Scientist: The target is an ABM domain-containing protein from Cladophialophora: MKEPFYIMAIRPPVIEAIQPFTEYVQANEPGCLHYQMFQPADAEPGNGAIIFIEQWKDMEALEQHRAGEQYRALMARAKNEGLLTGPPDVKVLQPVGGFGPR

The starting minibinder is: MSKFEKIKQRAKTLMYQVMVDNMADKEDREIKKPELKALHERMMAELNNFDGKGHEAELEEVKKELREKWEKFATN

The predicted pose of the binder on its target:
Amino acid sequence: MKEPFYIMAIRPPVIEAIQPFTEYVQANEPGCLHYQMFQPADAEPGNGAIIFIEQWKDMEALEQHRAGEQYRALMARAKNEGLLTGPPDVKVLQPVGGFGPR
Amino acid sequence: MSKFEKIKQRAKTLMYQVMVDNMADKEDREIKKPELKALHERMMAELNNFDGKGHEAELEEVKKELREKWEKFATN
Repeated sequence: MKEPFYIMAIRPPVIEAIQPFTEYVQANEPGCLHYQMFQPADAEPGNGAIIFIEQWKDMEALEQHRAGEQYRALMARAKNEGLLTGPPDVKVLQPVGGFGPR
Repeated sequence: MSKFEKIKQRAKTLMYQVMVDNMADKEDREIKKPELKALHERMMAELNNFDGKGHEAELEEVKKELREKWEKFATN
């Protein structure tokens, strides 16, 4: 299975280190086709779930990403700060219609 | 999309979900396992009941791949 796919992750408010991490991914992981964080517009400041939408070239790219030192360091920091309160809510998304950005 | 392409896409999506969840720590995998098992069994039942005329070989490959990824997850 060597085709692009999307995942969605829903996480509690993340640590401030996530933005430098996304810059690292953009610069160093060409198998990551899209990586964005969203929050519902009606979320209370500092108190809303963060929605990650990610697109990966193939499963190997995602495996390499999660095995990498930068990802592991970010997750270790999040755990040490008490931000990981359970298993991540991660879903592979099935395309059902529409079109991408113009 | 044809009916066959739609069920193939659904099976592939579940297979990817199983592969992604297999990357998690053991504790998280055990929490996810009951739901994934139910989804796997339902998807296999749908594939087994699907009229695969004109697609028999490809349908069998889809079933085989999904089964293999499930077994890898379930025994990890």

Every structure and outcome here comes from prediction, with nothing measured in a lab.

What does Y16F+M23N+E35R+E65L do? On binder helix 1, Tyr16 touches target Met1, Phe5, Met59 and Val92, while Met23 meets target Met59, Leu62, Glu63 and Arg66. Both glutamates only graze the target.

Colleague: It ranks far worse than the start, with no reliable pose. Short, polar asparagine may sacrifice methionine's packing, but the edits cannot be separated.

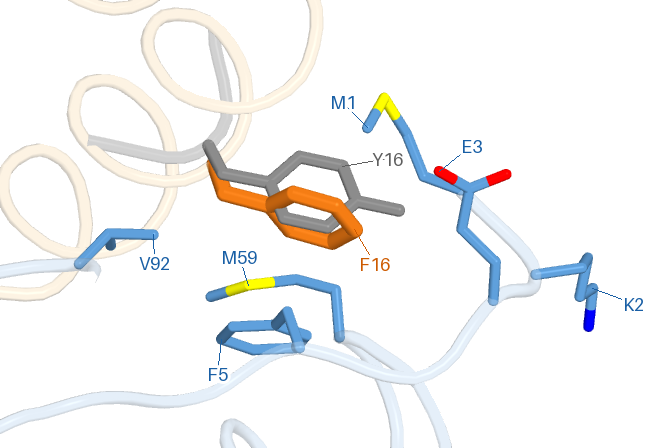
Y16F is shown near target Met1, Phe5, Met59 and Val92, with the old side chain gray, the new orange and target residues blue. Throughout, dashed lines are the polar contacts of just the one model drawn; the description keeps to bonds found in a majority of the models.

Scientist: And Y16I+M23W, at those same helix 1 sites?

Colleague: Predicted binding is essentially unchanged, so the start stays. Binder Ile16 keeps tyrosine's partners, suggesting a ring is unnecessary there. The pose shifts, and binder Trp23 lies against target Arg66, Pro87, Pro88 and Val90.

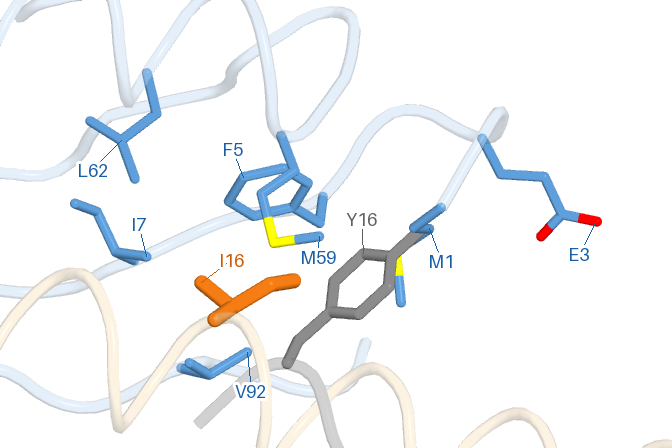
Y16I is shown among target Met1, Phe5, Met59 and Val92.

Scientist: What about Q9M+K12N+Y16T+M23Y? Also on helix 1, Gln9 hydrogen-bonds to target Gln94, and Lys12 touches target Met1 and pairs with Glu3.

Colleague: It ranks better and becomes the best design so far. In a shifted pose, binder Met9 has no steady partner, Asn12 touches target Met1, and Thr16 meets target Phe5 and Val92. Binder Tyr23 hydrogen-bonds to target Glu63 and rests against Arg66 and Ala67. A smaller residue 16 may let the helix resettle, since binder Met19 and Val20 now reach target Leu62.

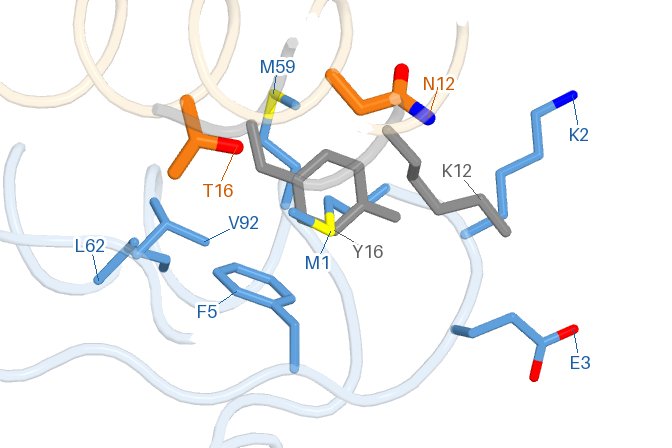
Y16T+K12N is shown near target Met1, Glu3, Phe5 and Val92.

Scientist: From there, how does M9T+T16K fare? Of the two, only Thr16 has steady partners, target Phe5 and Val92.

Colleague: It comes out far behind, with no dependable placement. Lysine probably pays a penalty for bringing charge into a hydrophobic patch.

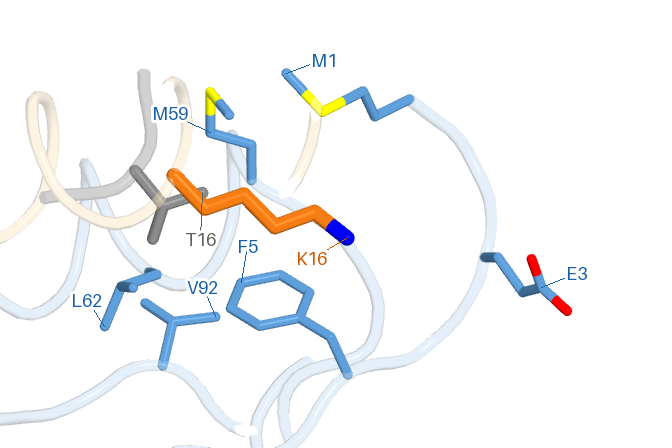
T16K is shown beside target Phe5, Met59 and Val92.

Scientist: Take Y23R+E27K+K69H+K72E. Binder Tyr23 bonds to target Glu63, which also pairs with Lys69 and Lys72 on binder helix 3. Glu27, on helix 2, pairs with target Lys79.

Colleague: Predicted binding is greatly reduced, and the pose is uncertain. Repulsion is plausible, as binder Lys27 and Glu72 now match the charges of those target partners.

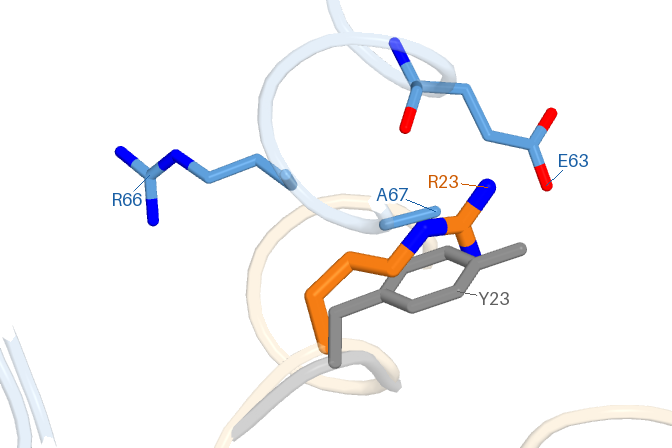
Y23R is overlaid on the earlier design's pose, near target Glu63, Arg66 and Ala67.

Scientist: What of N12L+Q17R+I31Y+K72G? The old residues respectively touch target Met1, graze Val90, rest on Pro87 and pair with Glu63.

Colleague: The modelled interface deteriorates sharply. Binder Leu12 and Arg17 keep similar contacts, but Tyr31 and Gly72 hold none, and Val20 leaves target Leu62. The lost packing and salt bridge may both matter, and glycine could loosen helix 3.

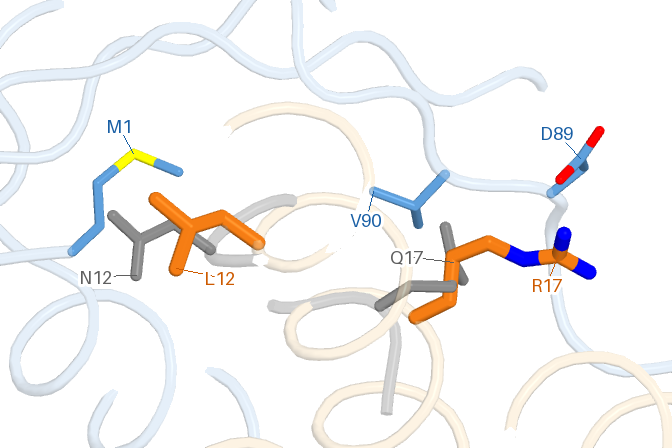
N12L+Q17R is shown with target Met1, Asp89 and Val90.

Scientist: And T16R+Y23M+I31S? These replace the residues touching target Phe5 and Val92, the Glu63 region, and Pro87.

Colleague: It ranks worse. The pose shifts, with binder Arg16 lying across the hydrophobic patch and bonding to target Glu3's backbone. Binder Met23 packs without tyrosine's hydrogen bond, Ser31 hardly reaches target Pro87, and Met19 leaves target Leu62 and Glu63. Those losses seem to outweigh the new bonds.

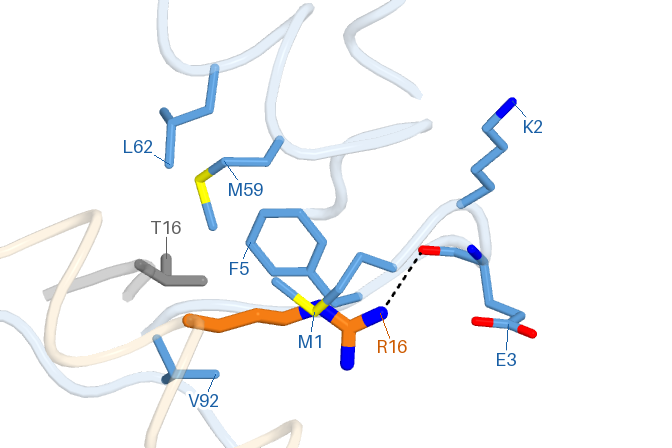
T16R is shown among target Met1, Glu3, Phe5, Met59 and Val92.

Scientist: How about D25N+E27D+K72P? Asp25, in the binder's loop, and Glu27 both pair with target Lys79, and Lys72 with target Glu63.

Colleague: It is predicted to be strongly deleterious, and no clear pose emerges. Neutralizing one acid and shortening the other could weaken their pairing, while proline removes a charge and may distort helix 3.

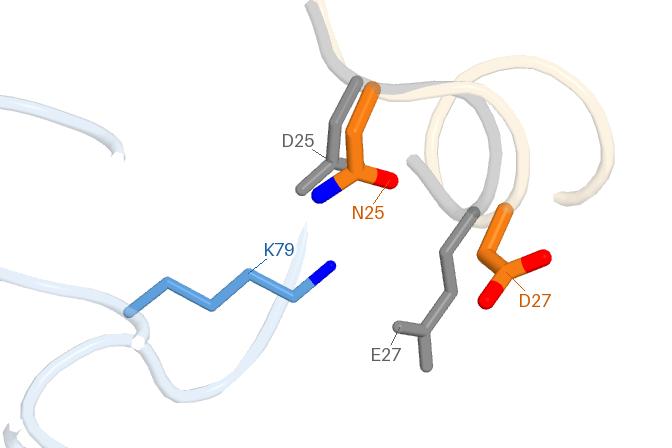
D25N+E27D is overlaid on the earlier design's pose, beside target Lys79.

Scientist: What happens with T16V+Y23F+D25Y? Thr16 touches target Phe5 and Val92, Tyr23 bonds to target Glu63, and Asp25 pairs with target Lys79.

Colleague: The modelled interface improves, and these edits carry forward. Binder Val16 adds target Met1 and Met59, plausibly because a methyl suits that patch better than a hydroxyl. Binder Phe23 keeps the ring's packing, so the hydrogen bond looks dispensable. Binder Tyr25 trades the salt bridge for packing against target Lys79 and Leu84. No single edit can be credited.

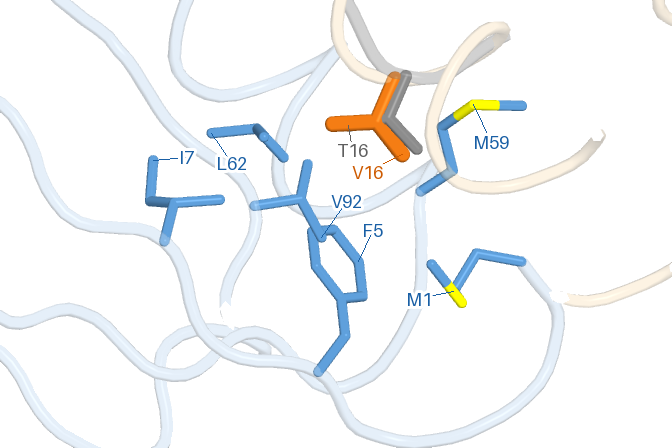
T16V is shown among target Met1, Phe5, Met59 and Val92.

Scientist: Consider M19Y+E61Q+K69R. Met19 lies against target Met59, Leu62 and Glu63. On helix 3, Glu61 pairs with target Lys2, while Lys69 meets target Met59 and Glu63.

Colleague: It ranks far worse, without a trustworthy pose. A rigid ring may not fit where flexible methionine does, and glutamine gives up a salt bridge.

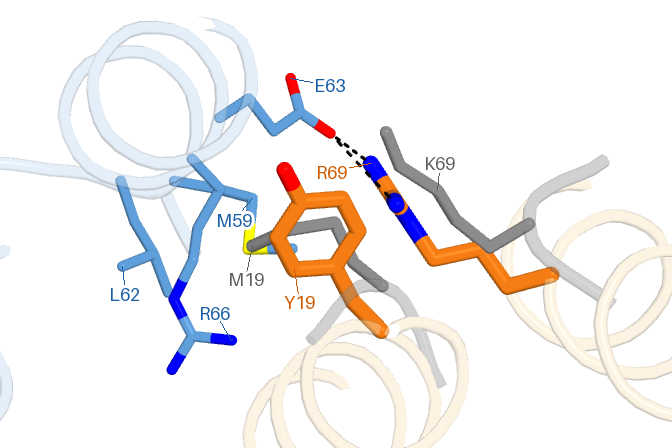
M19Y+K69R is shown near target Met59, Leu62 and Glu63.

Scientist: And N12K+V16Y+D28H? Asn12 touches target Met1, Val16 sits in the hydrophobic patch, and Asp28, on helix 2, meets target Gly86 and Pro87.

Colleague: Predicted binding is much reduced, with placement unresolved. Two edits restore starting residues, so context seems to matter: tyrosine may no longer fit the resettled helix. Binder His28 could also be responsible.

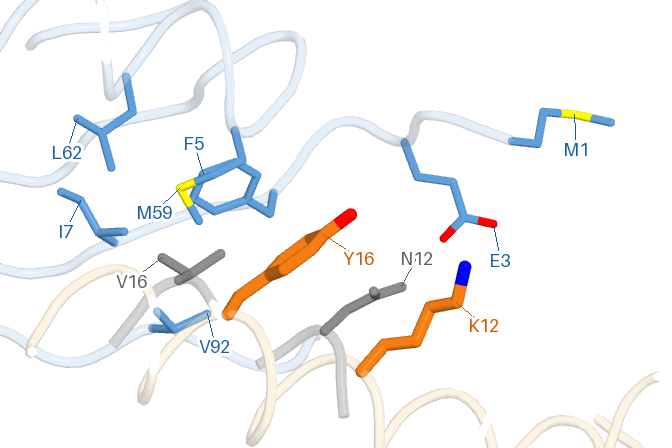
V16Y+N12K is shown with target Met1, Glu3, Phe5 and Val92.

Scientist: What about A24E+K69R? Ala24, in the loop, touches target Pro88, while Lys69 touches target Met59 and pairs with Glu63.

Colleague: It comes out ahead in the prediction, becoming the best design so far. Binder Glu24 keeps target Pro88 and adds a salt bridge to Arg66, Arg69 keeps lysine's partners, and Val20 regains target Leu62. The new charge pair is the likeliest reason, though it is not isolated. K69R now looks a less likely cause of the earlier drop with M19Y+E61Q.

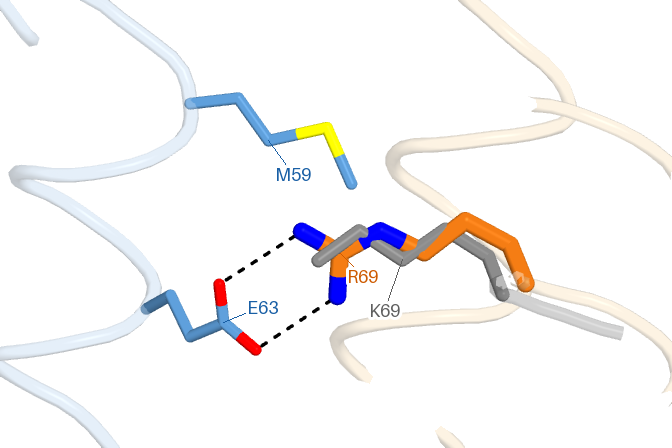
K69R is shown beside target Met59 and Glu63.

Scientist: How does Q17R+I31M+E65D+R69Q do? Gln17 grazes target Val90, Ile31 rests on target Pro87, Glu65 has no steady partner, and Arg69 pairs with target Glu63.

Colleague: It falls far behind. Binder Met31 still reaches target Pro87, while Arg17 and Asp65 hold no contacts. Binder Gln69 keeps target Met59 but loses the salt bridge, suggesting that positive charge matters there, although the contacts may not explain so large a drop.

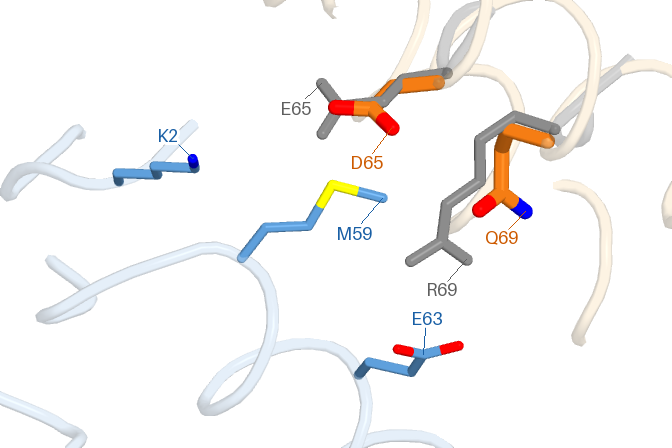
R69Q+E65D is shown with target Lys2, Met59 and Glu63.

Scientist: And T13Y+F23D? On helix 1, Thr13 touches target Val92, and Phe23 covers target Glu63, Arg66 and Ala67.

Colleague: The modelled interface deteriorates greatly. Binder Tyr13 adds target Met1 and Gln94, and Asp23 forms salt bridges with target Arg66 and Arg72. Yet the ring's packing against target Glu63 and Ala67 disappears, and binder Val20 leaves target Leu62. The new charge pairs apparently cannot replace that fit, though the bulkier residue 13 may contribute.

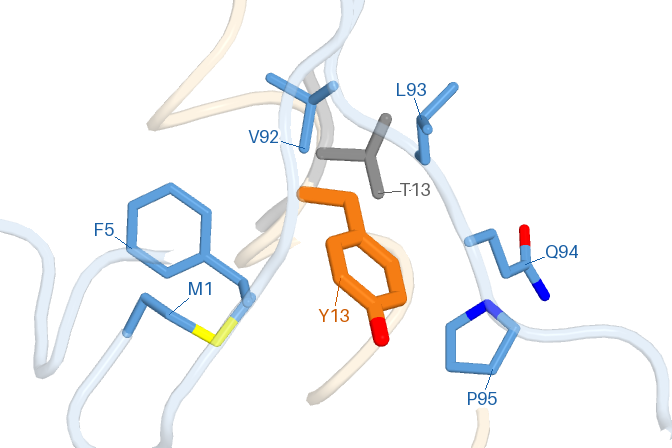
T13Y is shown near target Met1, Val92 and Gln94.

Scientist: What does V16T+V20A+F23L+I31L give? Val20 touches target Leu62, Arg66 and Val90. The others cover the target's Phe5 patch, Glu63 region and Pro87.

Colleague: It is predicted to be highly deleterious, with no settled pose. Smaller side chains at binder positions 20 and 23, plus a hydroxyl at 16, probably erode the central hydrophobic packing.

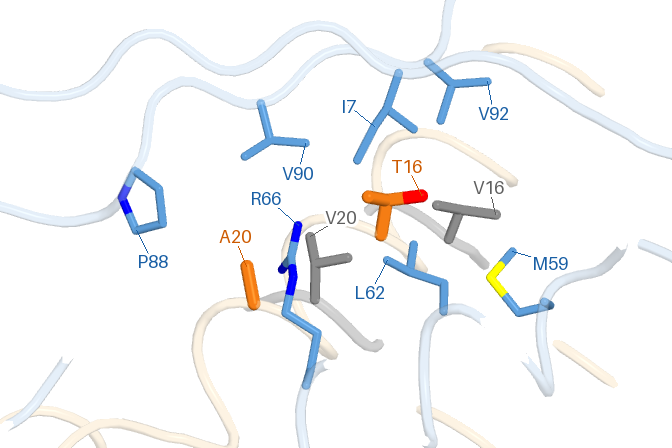
V16T+V20A is shown among target Met59, Leu62, Val90 and Val92.

Scientist: And M15S+V20T+E24W+E61A? Met15 touches target Met59 and Val20 target Leu62, while Glu24 and Glu61 pair with target Arg66 and Lys2, respectively.

Colleague: This variant ranks far worse. The pose shifts, with binder Thr20 hydrogen-bonding to target Arg66 and Trp24 lying on target Leu84, Gly86 and Pro87. Both salt bridges vanish, binder Ser15 scarcely reaches target Met59, and Val16 leaves target Met1 and Phe5. The new contacts seem to come at the expense of the central ones.

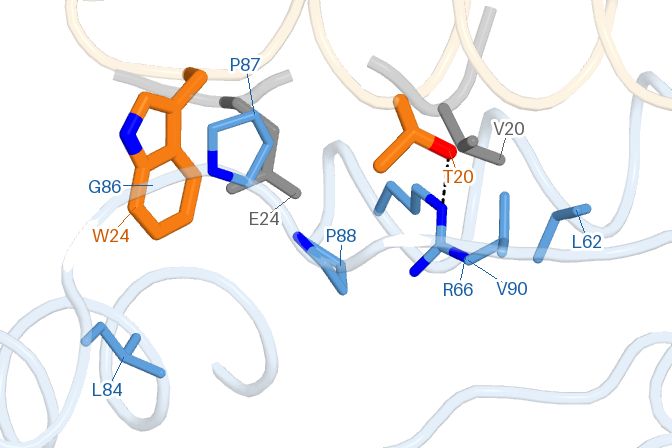
E24W+V20T is shown near target Arg66, Leu84, Pro87 and Pro88.

Scientist: Which design is best overall?

Colleague: The one carrying Q9M+K12N+Y16V+M23F+A24E+D25Y+K69R, which ranks far better than the start and has a confidently predicted interface: MSKFEKIKMRANTLMVQVMVDNFEYKEDREIKKPELKALHERMMAELNNFDGKGHEAELEEVKKELRERWEKFATN

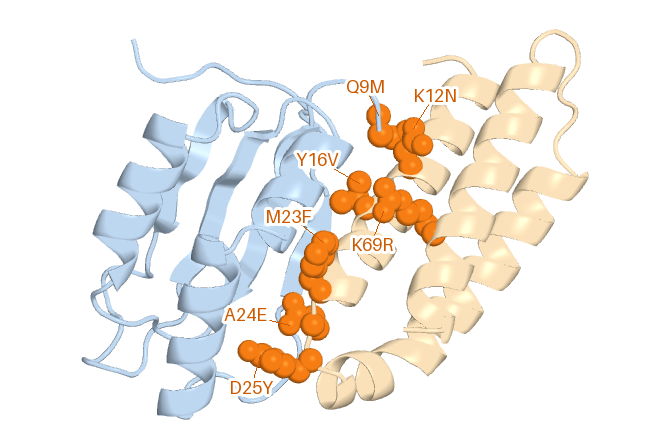
The final complex is shown with the target pale blue, the binder pale orange and side chains that differ from the start as orange spheres.

Scientist: So what does this target want from a binder?

Colleague: The predictions favor a hydrophobic face on helix 1. That means compact Val16 against target Met1, Phe5, Met59 and Val92, Met19 and Val20 around target Leu62, and an aromatic ring at 23 over target Glu63, Arg66 and Ala67. Alongside, binder Tyr25 covers target Lys79 and Leu84, and Ile31 rests on target Pro87.

Around that core they favor complementary charges: binder acids at 24, 27 and 61 facing target Arg66, Lys79 and Lys2, and bases at 69 and 72 facing target Glu63.

They disfavor charge at binder positions 16 or 23, a ring at 19, a smaller or polar residue at 20, reversed charges at the rim, and glycine or proline in helix 3. Because the edits come in groups, each of these preferences remains an inference.